Biochemist: Which surface of the target, a lysozyme 1-like protein from Deuterostomia, does this nanobody cover?

The target is MMKTTVWFVAVLFACVLHESSSTAYEDCVDCICQVESNCRVPRPLCHRDGGSDSCGPYQIKYAYWLDARLRGGNLRGDWRTCARSPRCSRRAVRGYMDRYATRRRLGRQPTCEDWARIHNGGPNGYRRASTLAYWRRVQNCL

The starting binder is QVQLVESGGGLVQPGRSLRLSCAASGYTVSSYSMAWYRQAPGKQRELVASILRAGNTKYADSVKGRFTISRDNGKNTVYLQMNSLKPEDTAVYYCNVRFFDYWGQGTQVTVSS

Predicted complex (target, then binder):
């Protein structure tokens, strides 16, 4: 009797779930950058937004970058340098979402709506009415 | 080095079909969102069709129902099937890694009686 059959099915299932999450997340993050800056380094690099600067293709604030750096991002250099870099700023977004867009906090698997609204409105953005217009812009890019 | 090479353009009569190909090297087409843009003389470049990493497709309103974007990961190639061509579809067509500044050289499509 083939007990190895059950093991192979479990492995395939795990791989499929992982790949789906990765591609959906990456497509979402591409659209976030599109909405923020057309995925280009802005000139000027930073814009005043709600009493602080938002910088780079992802329009990242200092507090956002710091949260990503301290809790899950492997970030190097200073905030503005990282925010300018498409590669570094994408790592910052990942670190921020790993901290705040979790099954524990949301009570469910996060979606692109959650990632977009958290990016726009902070840790509780997923439930704030003020982030819905931003989400519609991201959704239209998908 | 990333390279995109478009092919399949030409002169055709209205109502006919063409299939454009975008052969990629230096990266894997399934790892990125891919797009077709077009630019007619005197006009801005416009998005025609895109295919996301997850496989979702999107089309400009002017081409919906007539054009189909697809990819063949085995050939590392993205296609644009263009059916029921109209004179308004006349343009240079460009393949692009969506959200990045990687473009092919373009292929001319001319739809004319």
């Amino acid at each position: 009797m083939m007990k190895t059959t059950v093991w192979f099915v479990a492995v395939l299932f795990a791989c499929v779930l992982h790949e789906s999450s990765s591609t959906a997340y990456e497509d979402c993050v591409d659209c976030i950058c599109q909405v923020e800056s057309n995925c280009r380094v802005p000139r000027p690099l930073c814009h005043r937004d709600g009493g602080s600067d938002s910088c780079g293709p992802y329009q990242i604030k200092y507090a956002y970058w710091l949260d990503a750096r301290l809790r899950g991002g492997n970030l190097r250099g200073d905030w503005r340098t990282c925010a300018r870099s498409p590669r570094c700023s994408r790592r910052a977004v990942r670190g921020y979402m790993d901290r705040y867009a979790t099954r524990r906090r949301l009570g469910r698997q996060p979606t692109c709506e959650d990632w977009a609204r958290i990016h726009n409105g902070g840790p509780n953005g997923y439930r704030r009415a003020s982030t819905l217009a931003y989400w519609r812009r991201v959704q239209n890019c998908l | 080095q990333v390279q995109l090479v478009e092919s399949g353009g030409g002169l055709v009569q209205p109502g006919r079909s063409l299939r454009l190909s975008c052969a990629a090297s230096g990266y894997t087409v399934s790892s990125y969102s891919m797009a077709w843009y077009r630019q007619a003389p005197g006009k801005q470049r416009e998005l025609v069709a895109s295919i996301l990493r997850a496989g979702n497709t999107k089309y400009a309103d002017s081409v919906k129902g007539r054009f189909t974007i697809s990819r063949d990961n085995g050939k590392n190639t993205v296609y644009l099937q263009m059916n029921s061509l109209k004179p308004e579809d006349t343009a240079v067509y460009y393949c692009n890694v969506r959200f990045f500044d990687y473009w092919g050289q373009g292929t001319q499509v001319t739809v004319s009686s």

Structural biologist: An acidic helix carrying target E26, D27 and D30, a neighbouring loop around C39, and the chain's end, N140 to L142. Numbering is sequential, without an antibody scheme. All structures and binding changes here are computed by a prediction model, not measured.

Biochemist: The first round changes the binder's CDR2: L to K at position 52 and R to L at position 53. Which way does binding move?

Structural biologist: Predicted binding deteriorates sharply. Binder L52 rests against target D27 and L142, while binder R53 forms a salt bridge with target D30. The variant has no reliable pose, but losing both a greasy contact and a charge pair plausibly hurts.

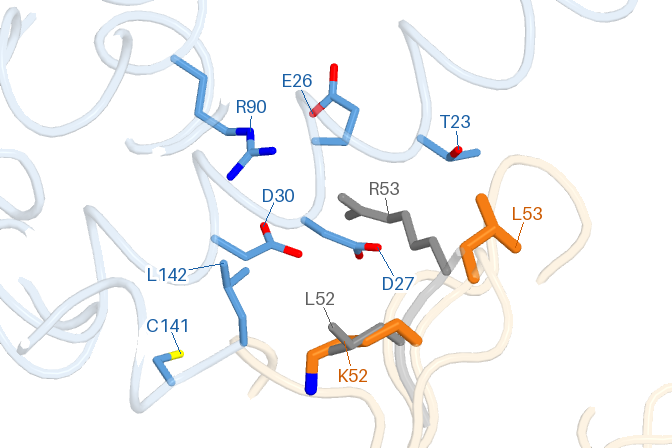
Changes to binder K52 and L53, overlaid on the earlier pose near target D27, D30 and L142, with old side chains gray, new ones orange and target residues blue. The close-ups each come from a single predicted structure, whose polar contacts are dashed; the text counts only contacts that most of the models share.

Biochemist: With L to W at position 52 and R to T at position 53, is binding preserved, improved or reduced?

Structural biologist: Greatly reduced in the prediction, with no dependable pose. Tryptophan stays hydrophobic, but short, neutral threonine cannot replace the salt bridge. Either change could be responsible.

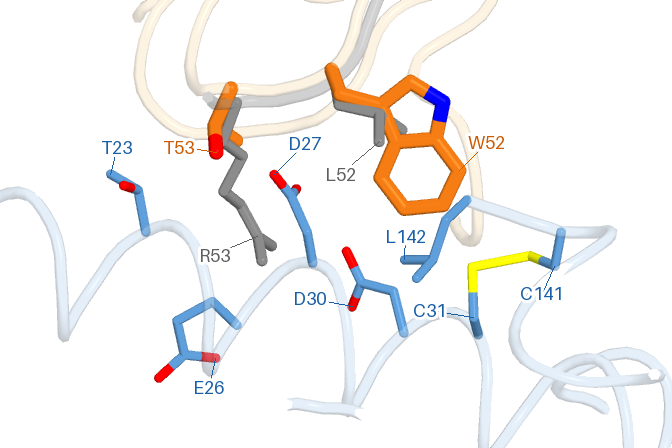
Changes to binder W52 and T53, overlaid on the earlier pose near target D27, D30 and L142.

Biochemist: Would R to G at position 53, A to G at position 54 and R to K at position 98 be preferred?

Structural biologist: No, the starting design is predicted to bind better. The pose shifts, and the glycines hydrogen-bond through their backbones to target D30 and D27, but the salt bridge is gone. In CDR3, K98 leans on target C39, replacing arginine's hydrogen bond to the target's C141 backbone. Binder F99 loses target D30 and Q34, and new contacts elsewhere apparently don't compensate.

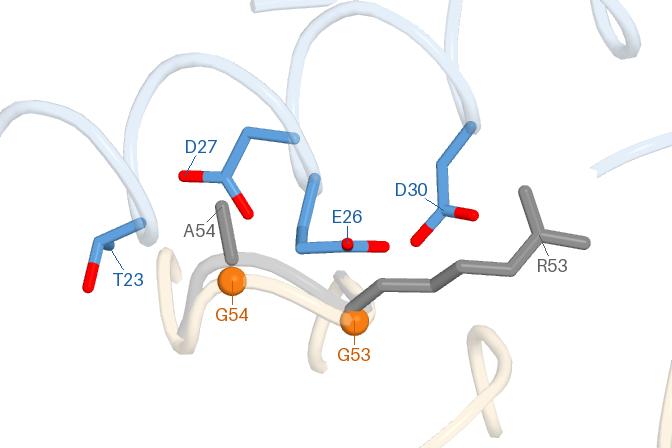
Changes to binder G53 and G54 near target E26, D27 and D30, with the old binder overlaid on the new pose.

Biochemist: Is affinity likely gained or lost with S to N at position 33, R to K at position 98 and F to H at position 99?

Structural biologist: The model expects a heavy loss and leaves the pose uncertain. Binder S33, in CDR1, hydrogen-bonds to target D27, and binder F99 covers target D30, Q34, C39 and C141. The more polar histidine may suit those cysteines poorly.

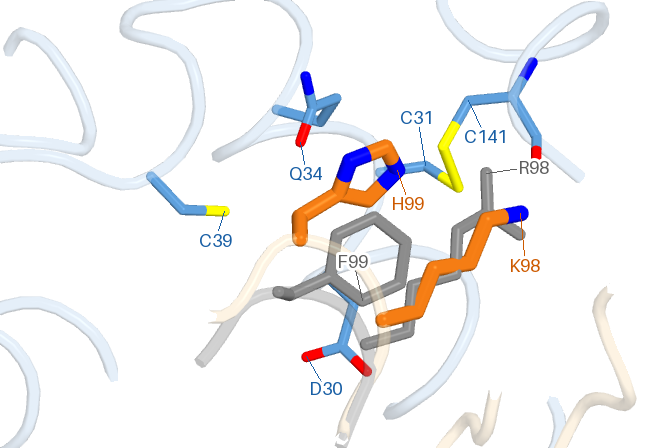
Changes to binder K98 and H99, overlaid on the earlier pose near target Q34, C39 and C141.

Biochemist: Which direction for L to Y at position 52 and R to V at position 98?

Structural biologist: Steeply downward for predicted binding. Tyrosine brings a hydroxyl to the spot beside target L142, and valine cannot make arginine's hydrogen bond. Without a trustworthy pose, both explanations are guesses.

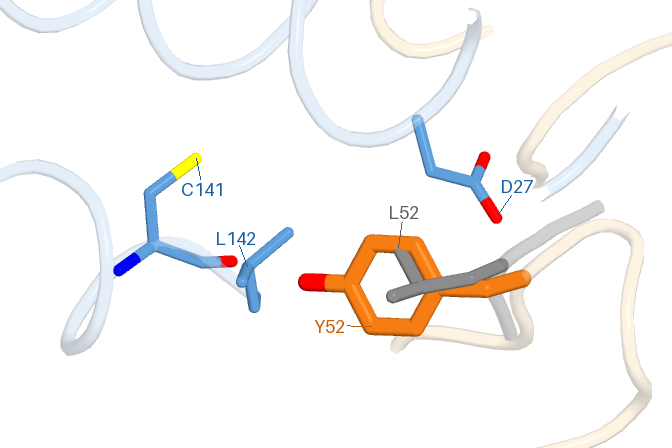
The change to binder Y52, overlaid on the earlier pose near target D27, C141 and L142.

Biochemist: What do S to A at position 33 and L to F at position 52 do to binding?

Structural biologist: They improve it in the model, making this the current lead. Binder F52 meets target D27 and L142 as leucine does, perhaps more fully. Binder A33 only grazes target D27, and binder R98 loses its hydrogen bond, so the contacts don't readily explain the gain.

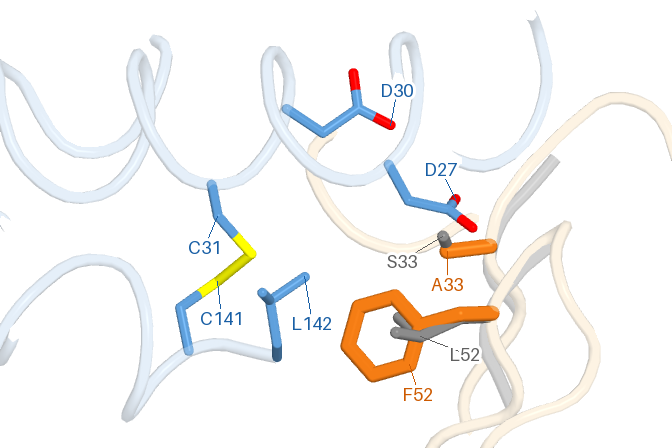
Changes to binder A33 and F52 near target D27, C31 and L142.

Biochemist: Would F to G at position 100 be preferred over the current lead?

Structural biologist: Yes, it is predicted to bind better and is carried forward. The phenylalanine has no consistent target contact. With glycine, the backbones of binder 99 and 100 hydrogen-bond to target R40, and binder R98 regains target C141. Glycine's flexibility probably lets CDR3 settle closer.

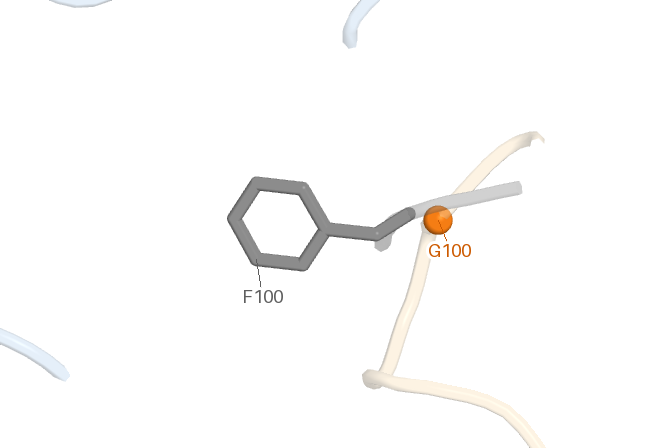
The change to binder G100, with no target residue near enough to draw.

Biochemist: Gain or loss with F to R at position 52, R to V at position 53 and D to Y at position 101?

Structural biologist: A large predicted loss, with no convincing pose. In the current lead, binder R53 pairs with both target D27 and D30, while binder D101 merely brushes target R40. Moving the arginine one place along evidently isn't enough here, and it also costs the ring against target L142.

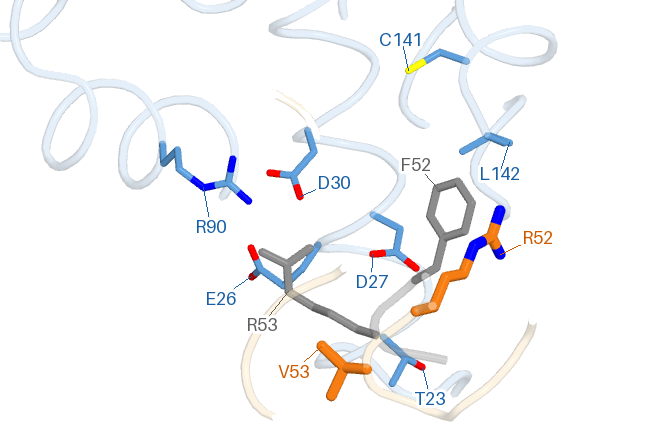
Changes to binder R52 and V53 near target D27, D30 and L142.

Biochemist: How does binding move with R to K at position 53, F to L at position 99 and D to S at position 101?

Structural biologist: It deteriorates badly in the prediction, and the pose is unresolved. Lysine keeps the charge but lacks arginine's forked tip for engaging two aspartates. Leucine also replaces the ring over target C39 and C141, so the cause is unclear.

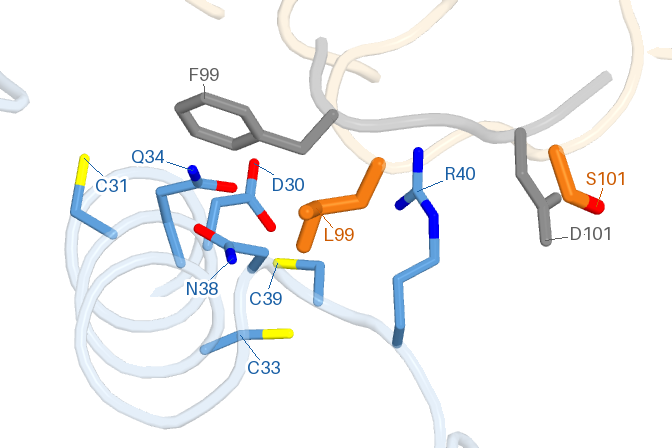
Changes to binder L99 and S101, overlaid on the earlier pose near target Q34, C39 and R40.

Biochemist: Is binding preserved with A to K at position 54, K to D at position 58 and R to W at position 98?

Structural biologist: It is predicted to be much reduced, with no firm placement. Binder K58 hydrogen-bonds to the backbone of target N140 and L142, and aspartate could be repelled by that chain end. Tryptophan may crowd target C141, while lysine adds bulk beside target D27.

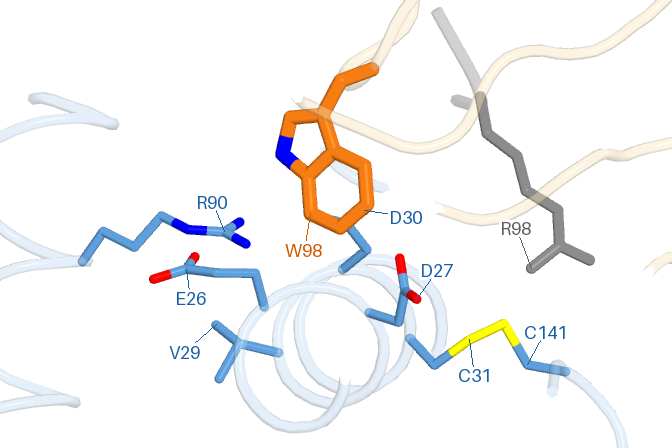
The change to binder W98, overlaid on the earlier pose near target D30, C31 and C141.

Biochemist: Would A to M at position 54, R to F at position 98 and F to L at position 99 be preferred?

Structural biologist: Yes, this is predicted to bind better and becomes the current lead. The pose shifts, and binder F98 takes over target D30, Q34 and C39 from position 99. Binder L99 moves into a largely hydrophobic patch of target C33, C39, P57, Y58 and P86.

Binder M54 adds target T23 and A24, and binder F52 reaches target C31 and C141. The backbone bond to target R40 now comes from framework R45 instead of binder G100. Broader nonpolar burial probably helps, though no single change can take the credit.

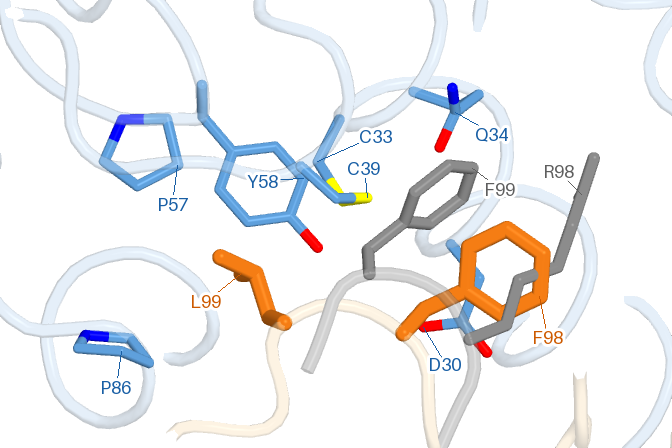
Changes to binder F98 and L99 near target Q34, C39, P57 and Y58, with the old binder overlaid on the new pose.

Biochemist: Is affinity gained or lost with K to D at position 58, F to L at position 98 and L to I at position 99?

Structural biologist: Much is expected to be lost, and no credible pose emerges. Aspartate again faces the target's chain end, leucine offers less surface to target Q34, and isoleucine's earlier branching may fit the patch poorly.

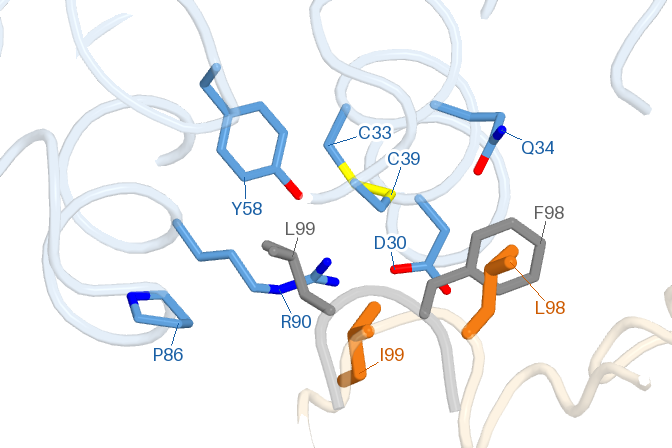
Changes to binder L98 and I99, overlaid on the earlier pose near target Q34, C39 and Y58.

Biochemist: Which direction for F to L at position 52, F to W at position 98 and L to F at position 99?

Structural biologist: Modelled binding falls steeply. Binder L52 loses target C31 and C141, W98 trades target D30 and C39 for C141, and F99 misses target P57, Y58 and P86. The bulkier CDR3 pair seems unable to seat as deeply.

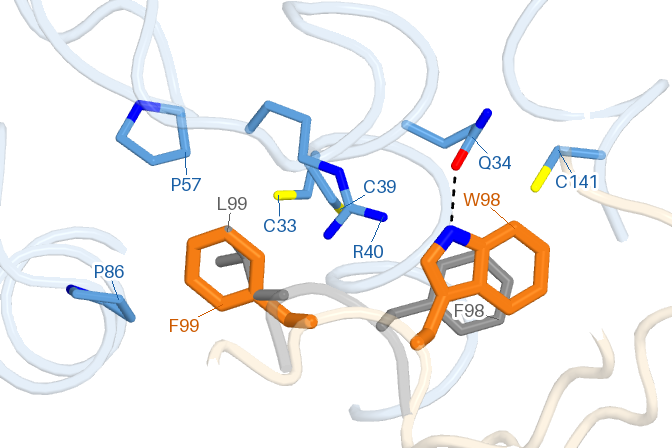
Changes to binder W98 and F99 near target C33, Q34, C39 and C141.

Biochemist: What becomes of binding with R to K at position 53 and N to G at position 56?

Structural biologist: It is strongly reduced in the prediction, without a settled pose. Binder N56 only skims target L142, so I suspect the lysine, although glycine could also loosen CDR2.

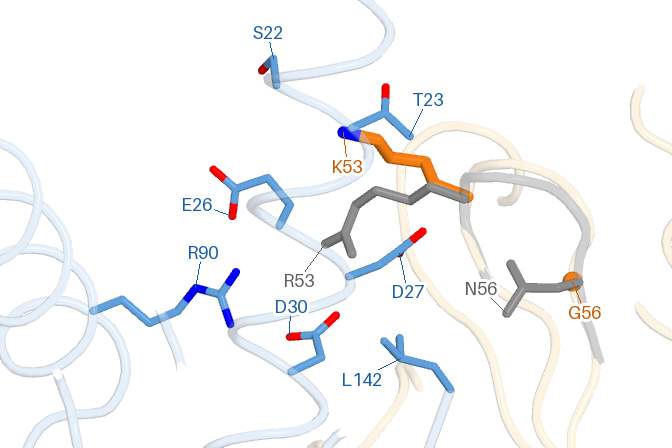
Changes to binder K53 and G56, overlaid on the earlier pose near target D27, D30 and L142.

Biochemist: Would R to A at position 53 with F to L at position 98 be preferred?

Structural biologist: No, the current lead is predicted to bind far better. The variant's pose is uncertain, but alanine cannot form salt bridges and leucine removes the ring, probably weakening two contacts on target D30 at once.

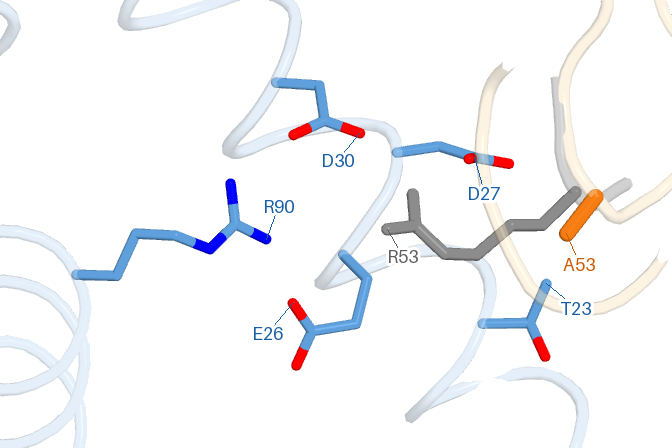
The change to binder A53, overlaid on the earlier pose near target E26, D27 and D30.

Biochemist: Gain or loss for F to W at position 98 alone?

Structural biologist: A large predicted loss. Tryptophan keeps target D30 but exchanges Q34 and C39 for C31 and C141. Binder L99 loses target C33 and P57, and binder R45 loses its bond to target R40. The larger ring appears to displace its neighbours.

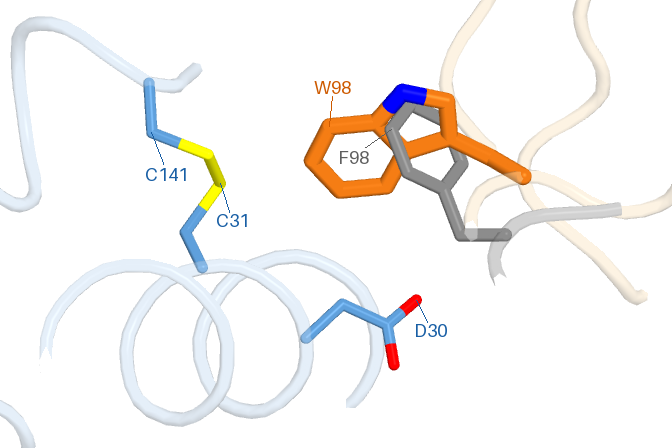
The change to binder W98 near target D30, C31 and C141, with the old binder overlaid on the new pose.

Biochemist: Which design is best overall?

Structural biologist: The current lead, carrying the changes to A33, F52, M54, F98, L99 and G100. It has a confident modelled interface and is predicted to bind far better than the start.

Its sequence is QVQLVESGGGLVQPGRSLRLSCAASGYTVSSYAMAWYRQAPGKQRELVASIFRMGNTKYADSVKGRFTISRDNGKNTVYLQMNSLKPEDTAVYYCNVFLGDYWGQGTQVTVSS

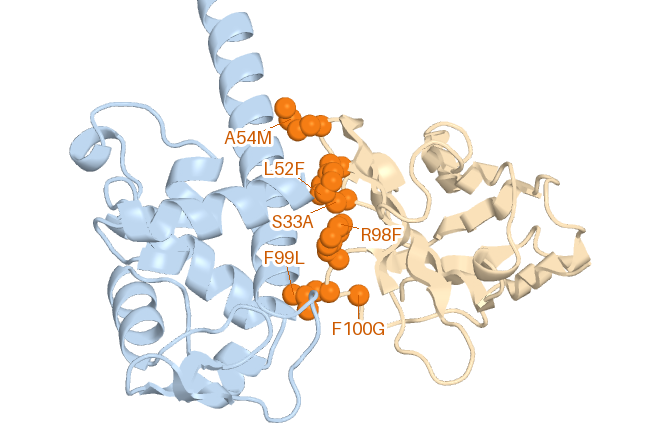
The final complex, with the target pale blue, the binder pale orange and side chains that differ from the start as orange spheres.

Biochemist: What does this target want from a binder?

Structural biologist: The predictions favor arginine at binder position 53 against target D27 and D30, despite target R90 nearby, and lysine at 58 against the chain end. Around these they favor fitted nonpolar groups: phenylalanine at 52 by target L142, methionine at 54 on the helix, phenylalanine at 98 over target Q34 and C39, and leucine at 99 by target P57 and Y58. Glycine suits binder position 100.

They disfavor tryptophan at 98, even as a lone change. Replacing binder R53, even with lysine, or putting aspartate at 58 also looks worth avoiding, although those changes only appear alongside others.